# A minibinder against a helix and strand of a macro domain

The binder covered a patch on a macro domain-containing protein made up of an alanine-rich helix, a neighboring β-strand, the loop between them and part of a second helix.

Target sequence: MLKYKIGDLLQAEVDAIAHCCNCFCTMGSGIAPKIKKEWPEVYAADCATRKGDRTKLGTFTKAIVEDGEFTVYNLYGQYGYSKRDSGIRDLDYDAIFDALDAMGDDVIACGGKTVGLPLIGCGLAGGKWSVVEAMIQETLVAKGLEVTIFKLN

Starting minibinder, 65 residues: MKEYSFLDFDIKLKDSPNGNELEFETKKFKVVIPYKDTYLPPDLSEEEFKKYIESLAELLKKLTQ

In silico complex, binder last:
């Protein structure tokens, strides 16, 4: 089931949350700086990967925080972040689909049931929400996970 | 090598549905990262691989201090 809520993703009462990461270990824009400030472990997981490695596309890193009760996923759904300077989409639809699919399996394997997401990939990365929402339905929701989309308004 | 401790991390190499993963666990948190053989030298010794993993643990400790 997919539902929408106005609220703070970082305060969500869910088993896991995710956000879209580039492959350059920046966590510098969008919701990423807030995640980095709240849980330095999440940024550390991203930084433990090879900067600029295209093979990260479609995968994730994660940190389990709050004494093992809460997991934050870095989903590698875009390579860079510079195409937006030319009005071109940075979000890689195949990569974000594969990363969501892999995350869904991992959440279930770890005994999780509930997932919180922002409008993932659809801010600076330039994704179209109707496309990404369909992907969430086909991956996370189809696996039986309860997904809540957190919006500011 | 499958599992050992370094810098207060319990470090584990495991297979998962998403491929091979490195797991770094402390009492407060756990970090899980995939790795791929394609960005490691093809003739990497067990000792060289251990040094690589320990360099990651040092980075994680620095960033989470």
């Amino acid at each position: 089931m997919l539902k929408y809520k106005i609220g703070d993703l970082l305060q969500a009462e869910v088993d896991a949350i995710a956000h879209c990461c580039n492959c350059f270990c920046t966590m510098g824009s969008g919701i990423a700086p807030k995640i980095k400030k709240e849980w330095p472990e999440v940024y550390a997981a991203d930084c433990a990967t090879r900067k600029g490695d295209r093979t990260k596309l479609g995968t994730f890193t994660k940190a389990i925080v709050e004494d093992g009760e809460f997991t934050v996923y870095n989903l590698y759904g875009q390579y860079g972040y510079s195409k937006r300077d030319s009005g071109i989409r940075d979000l890689d639809y195949d990569a974000i689909f594969d990363a969501l699919d892999a995350m869904g399996d991992d959440v279930i394997a770890c005994g999780g049931k509930t997932v919180g997401l922002p409008l993932i990939g659809c801010g600076l990365a330039g994704g179209k929400w109707s496309v990404v929402e369909a992907m969430i339905q086909e991956t996370l929701v189809a696996k039986g996970l309860e997904v809540t989309i957190f919006k500011l308004n | 090598m499958k599992e050992y401790s370094f810098l207060d991390f319990d470090i584990k190499l495991k297979d998962s549905p998403n491929g091979n993963e490195l797991e770094f666990e402390t009492k407060k948190f756990k970090v899980v990262i995939p790795y791929k053989d394609t960005y490691l030298p093809p003739d990497l010794s067990e000792e060289e691989f251990k040094k690589y993993i320990e360099s990651l643990a040092e980075l994680l400790k620095k960033l989470t201090q």

The binder's fourth strand paired with the target's strand at K62 and I64, while its helix lay against target A44, C47 and A48. All structures, and all verdicts on whether binding rose, fell or held, came from computation rather than measurement. Each round started from the working design, the best so far, and was compared with it.

## The edges of the interface and the paired strand

Round 1 made the change N18F in a binder loop, where asparagine had rested on target A102. Computed binding went up sharply, and F18 entered the working design. The ring kept A102 and reached target T59 and F60, probably burying more nonpolar surface. Elsewhere, binder K36 and D37 engaged the target's loop, and binder E21 no longer sat near the like-charged target D106.

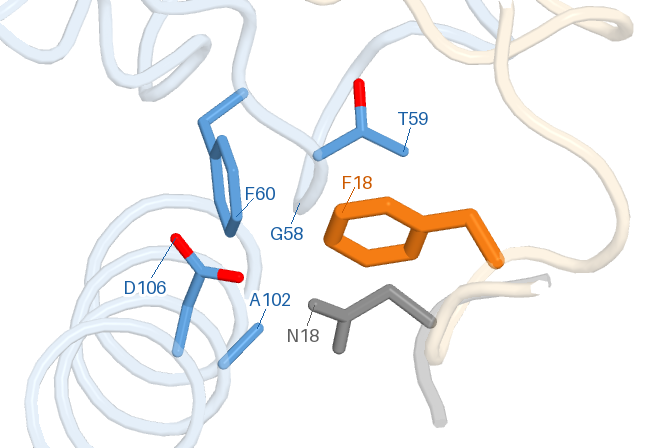
N18F beside target T59, F60 and A102, with the old side chain gray, the new one orange and target residues blue. Each close-up shows one of several predicted models, with close polar atoms joined by dashes; some don't hold up in repeat predictions, and the text doesn't count them.

In round 2, T64N replaced a threonine at the end of the binder's helix that packed against target E41. Computed binding fell steeply, and no reliable pose emerged. Threonine's methyl group may have suited the nonpolar stem of E41, though so small a contact hardly explained so large a loss.

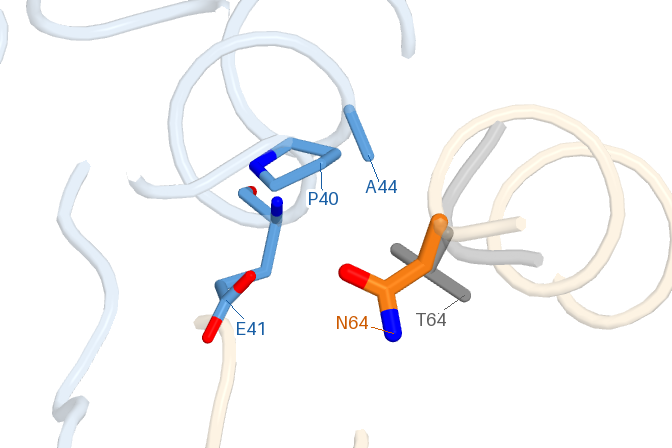
T64N with target P40, E41 and A44.

Round 3 tried K28H, at a binder loop lysine that only grazed target I64 through D67. Computed binding went down, even though histidine formed a hydrogen bond to target D67. That bond perhaps failed to repay the loss of a positive charge near an acidic stretch.

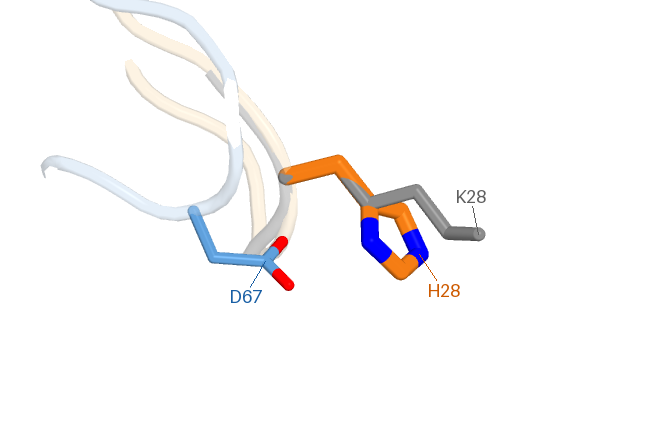
K28H with target D67.

Round 4 changed the same lightly touching lysine with K28R. Again computed binding dropped. Arginine kept the charge and brushed target I64 and D67, so charge alone could not account for both results, and the contacts left the preference for lysine unexplained.

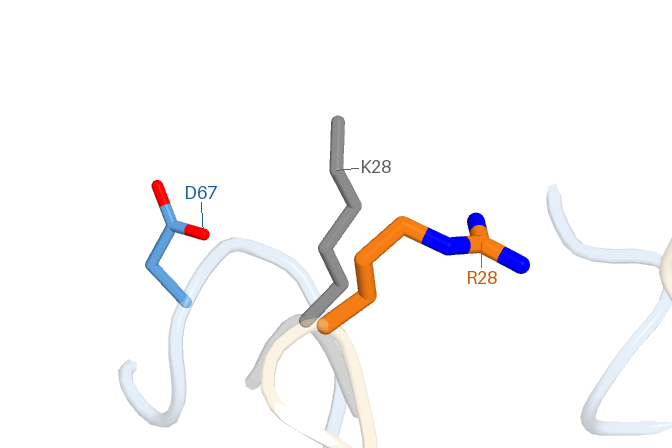
K28R with target D67.

V32D, in round 5, altered a binder strand residue that packed on target K62 and shared a backbone hydrogen bond with it. Computed binding went far down, leaving no trustworthy pose. A nearby lysine might seem to invite aspartate, but aspartate is a poor strand former and probably undermined the pairing.

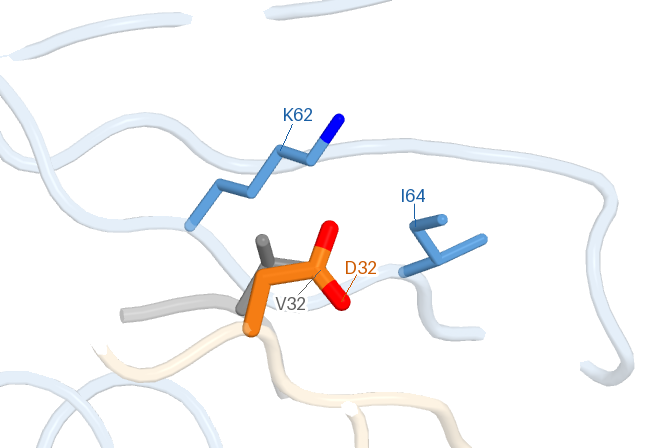
V32D with target K62 and I64.

## The long loop and the surface away from the target

Round 6 introduced Y39K, where the binder's tyrosine packed on target R50 and hydrogen-bonded to the backbone of target K51. Computed binding declined. Lysine gained a salt bridge to target D53 and a hydrogen bond to target T55, but the K51 bond vanished and binder E21 approached target D106 again. Exposed salt bridges often add little, and this one apparently did not offset the losses.

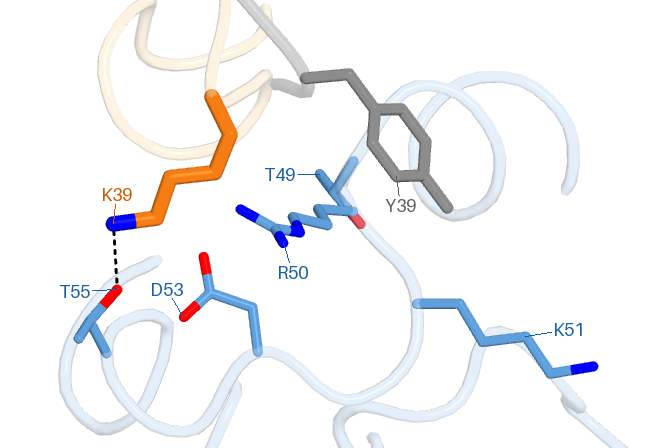
Y39K with target R50, K51, D53 and T55.

Round 7 combined D10K, E25K and T26N, at binder strand positions with no lasting target contact. Computed binding went up, and all three were carried forward. The new residues made no steady contact either, and binder F18 actually slipped off target T59 and F60. A more positive charge or an effect on the fold may have helped, but no single change could be credited.

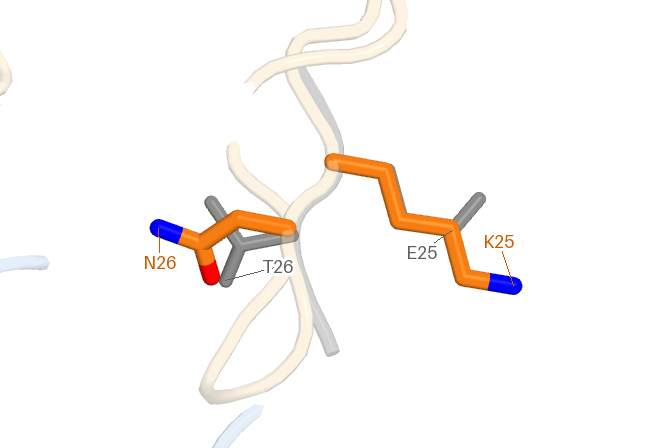
E25K and T26N, with no target residue near enough to draw.

In round 8, F18L, V32S and T64S replaced binder residues that touched target A102, K62, and P40 and E41, respectively. The result was a large fall in computed binding, with no dependable pose. Each change removed nonpolar bulk from a contact, though their shares of the loss could not be separated.

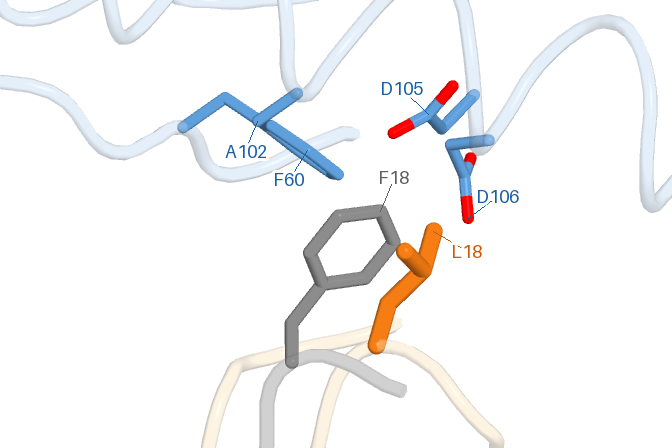
F18L with target F60, A102, D105 and D106.

Round 9 made E54K, at a binder helix position that had no steady target contact. Computed binding rose, and K54 joined the working design. The lysine also stayed clear of the target, but binder F18 regained target F60, and the backbone of binder T38 bonded to target R50. The benefit was presumably indirect, through charge or a small shift in pose.

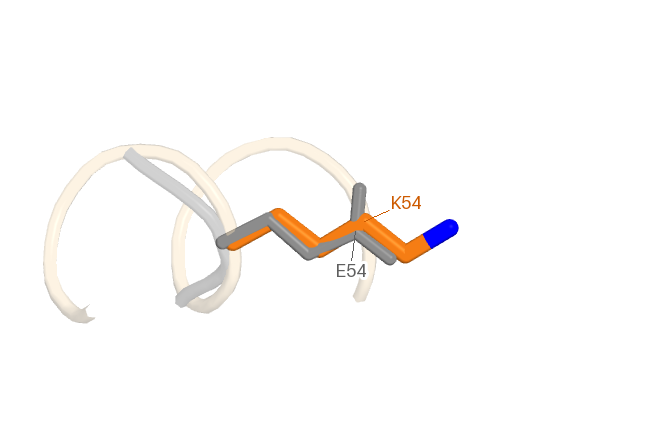
E54K, with no target residue near enough to draw.

Round 10 tested D37E. This binder loop aspartate packed on target T49 and K56, hydrogen-bonded to target T59 and made a backbone bond with target R50. Computed binding went down heavily. Glutamate held none of these contacts, and binder F18 and P34 both left target F60. With the charge unchanged, the extra methylene probably spoiled a close fit.

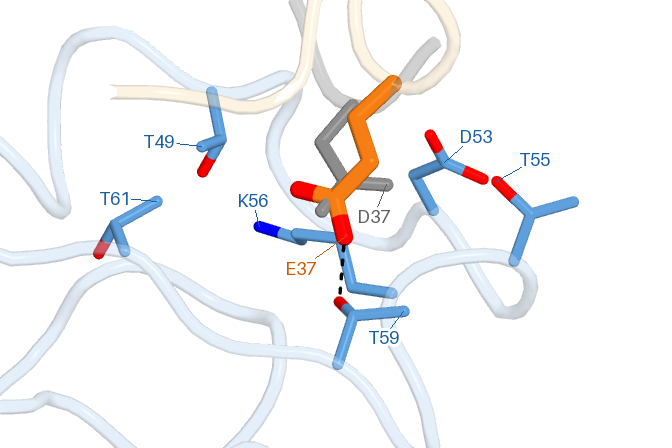
D37E with target T49, T55, K56 and T59.

## Strand, loop and helix contacts

Round 11 brought together F18V, V32Y and T64R, where the binder had touched target F60 and A102, K62, and E41, respectively. Computed binding plunged, and the complex could not be modelled with confidence. Losing the ring at 18 or crowding the other sites were both plausible causes.

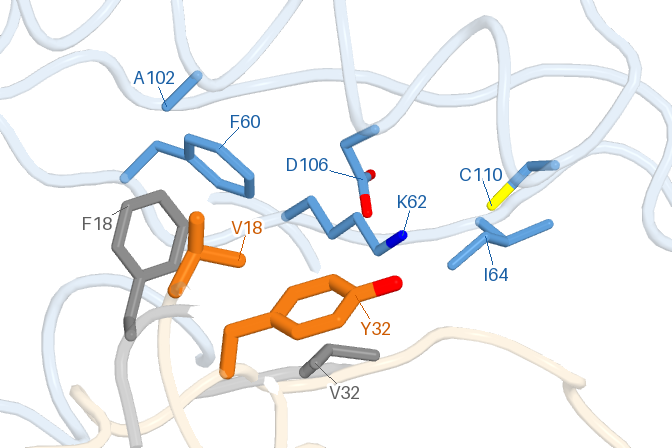
F18V and V32Y laid onto the earlier pose, with target F60, K62, I64 and A102.

K30W, V32A and D37E made up round 12. Binder K30 and V32 had paired with target I64 and K62, and binder D37 had sat among target T49, R50, K56 and T59. Computed binding dropped a long way. The strand pairing survived, but E37 again lost its contacts, and the hydrogen bonds from binder K36 and T38 disappeared. Round 10 made D37E a likely cause, without clearing the other changes.

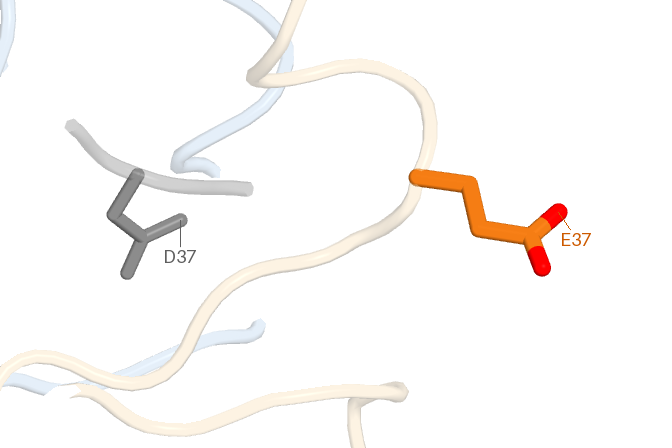
D37E with the old binder laid onto the new pose and no target residue near enough to draw.

Round 13 joined D37N, at that same loop site, with L59A and L60A in the binder's helix, where L59 had skimmed target C47 and L60 had packed on target A44. There was a steep decline in computed binding. Asparagine preserved the aspartate's contacts, whereas A59 lost touch and A60 scarcely reached A44. Weaker helix packing was a reasonable suspect, although the lost charge at 37 could also have mattered.

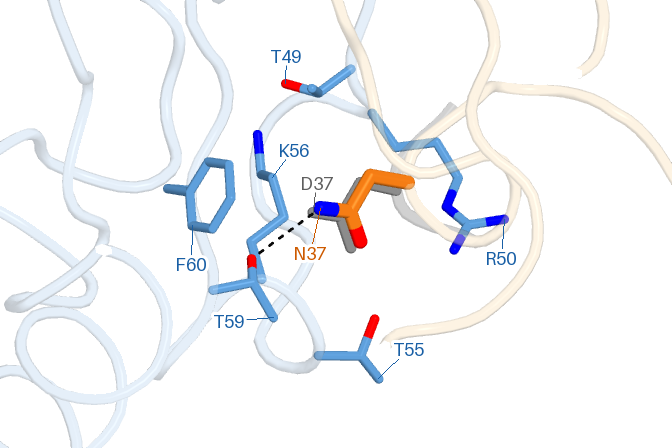
D37N with target T49, R50, K56 and T59.

Round 14 tried L40I, at a binder loop leucine that only brushed target R50. Computed binding stayed about level, and the working design kept leucine. Isoleucine made no steady contact, suggesting that the light touch had contributed little.

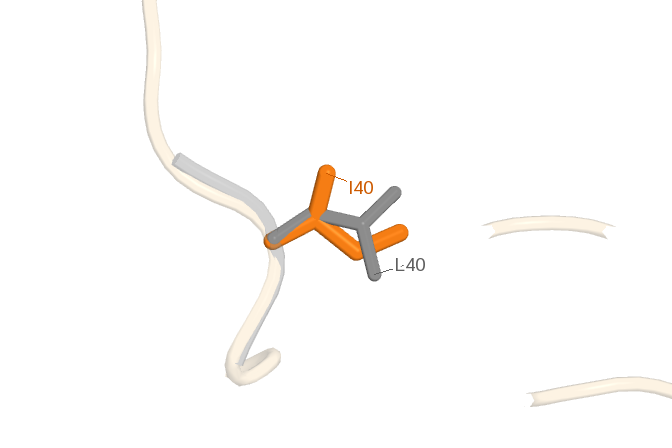
L40I, with no target residue near enough to draw.

In round 15, K30E and V32I changed the binder residues paired with target I64 and K62, while L63K replaced a binder leucine lying on target A44 and C47. Computed binding went down greatly. All three positions kept their contacts, and I32 added target I64, but binder F18 left target F60. Lysine on a nonpolar patch or glutamate near the target's acidic stretch might have been costly; neither was tested alone.

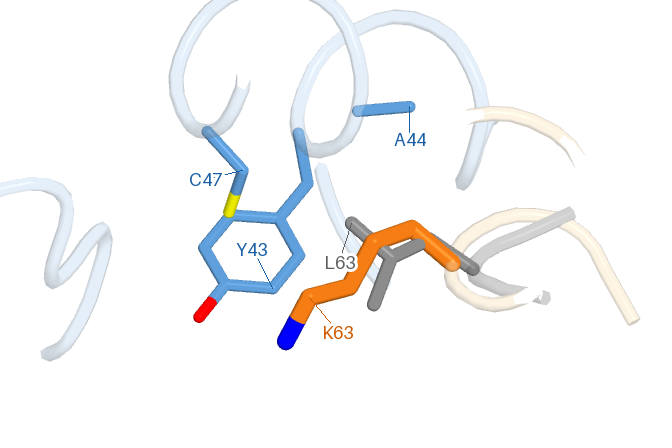
L63K with target Y43, A44 and C47.

## The fourth strand and its neighbors

Round 16 made I33L, where the binder's isoleucine packed between target A48 and T61. Computed binding fell sharply. Leucine kept A48 but lost T61, and binder F18 and P34 came away from target F60. The two side chains are isomers, so isoleucine's branch near the backbone probably mattered for filling the space between the target's helix and strand.

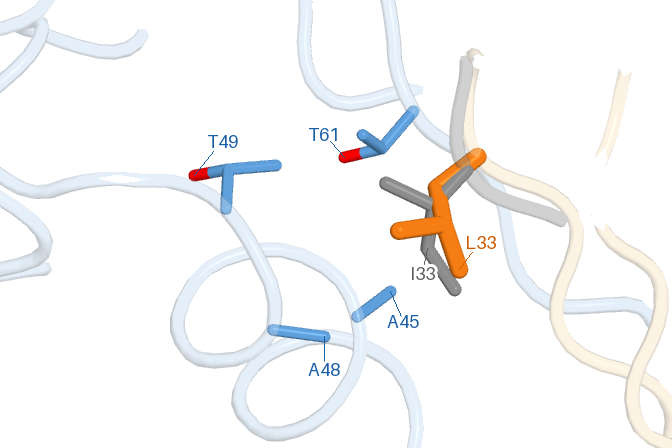
I33L with target A45, A48, T49 and T61.

K30P, in round 17, replaced the binder lysine that packed on target I64 and bonded to its backbone. Computed binding went far down, and no credible pose remained. Proline lacks a backbone NH and distorts strands, so it likely broke the pairing that tryptophan and glutamate had preserved.

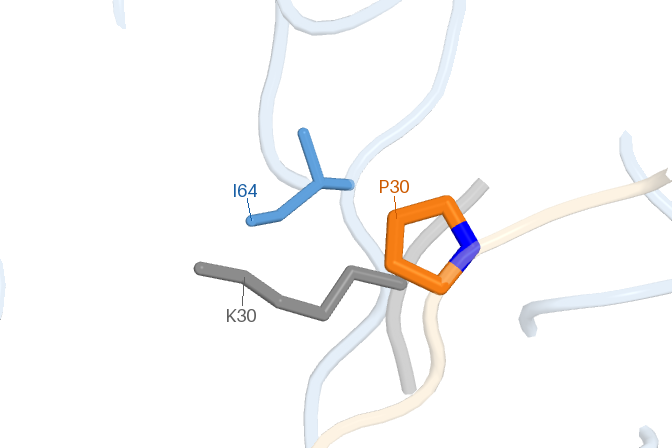
K30P with target I64.

Round 18 combined F18Y, D37W and L60M, at binder positions that had contacted target F60 and A102, the site around T49 and T59, and A44, respectively. A large drop in computed binding followed. Y18 had no steady contact, W37 kept target T49, K56 and T59 but lost the backbone bond to R50, and M60 stayed on A44. Either aromatic change could have disturbed the fit.

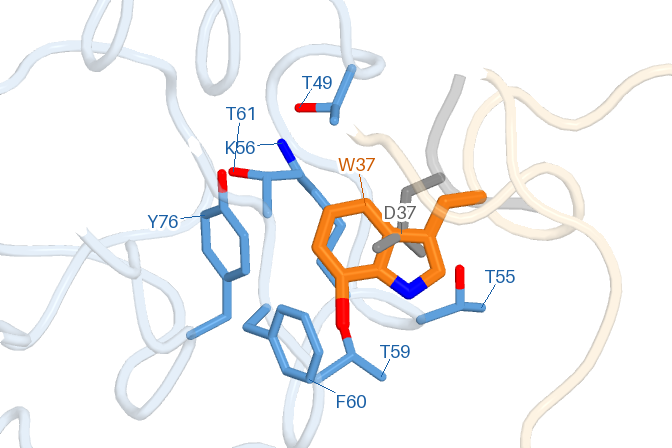
D37W with target T49, K56, T59 and F60.

Round 19 applied K36T, D37E and L60Q. Binder K36 had bonded to the backbone of target T55, D37 had occupied its site by target T49 and T59, and L60 had covered target A44. Computed binding sank steeply, with no reliable pose. D37E had been damaging alone, and the other changes may have added to the harm.

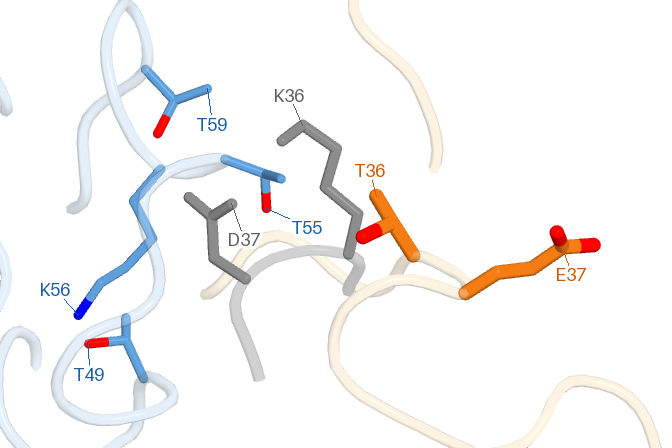
D37E and K36T laid onto the earlier pose, with target T49, T55, K56 and T59.

## What the target wanted from a binder

The best design was the one from round 9, carrying D10K, N18F, E25K, T26N and E54K. Its computed binding was far above that of the start, and its interface was predicted with confidence.

Final sequence: MKEYSFLDFKIKLKDSPFGNELEFKNKKFKVVIPYKDTYLPPDLSEEEFKKYIKSLAELLKKLTQ

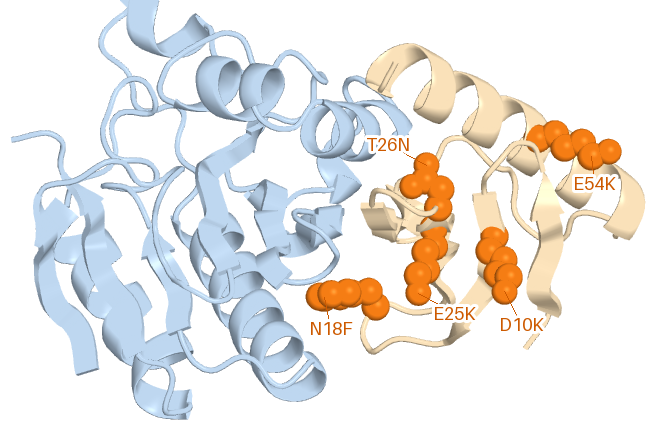
The whole final complex, with the target pale blue, the binder pale orange and the side chains that differ from the start as orange spheres.

The predictions favored a binder strand paired with target K62 and I64, with valine at binder position 32 and isoleucine at 33 reaching target A48 and T61. They favored phenylalanine at binder 18 against target F60 and A102, and a short aspartate at binder 37 by target T49, R50, K56 and T59. On the binder's helix, T64 suited target E41. Binder L56, L60 and L63 covered the small residues of the target's helix, though none was changed alone.

At the edges, the predictions preferred binder K28 and Y39 to replacements that made new polar bonds. Away from the interface, they favored swapping acidic residues for lysine, with only E54K tested singly. The changes to avoid were proline or aspartate in the paired strand, asparagine at binder 64, and the seemingly conservative I33L and D37E, where shape appeared to matter more than chemical class.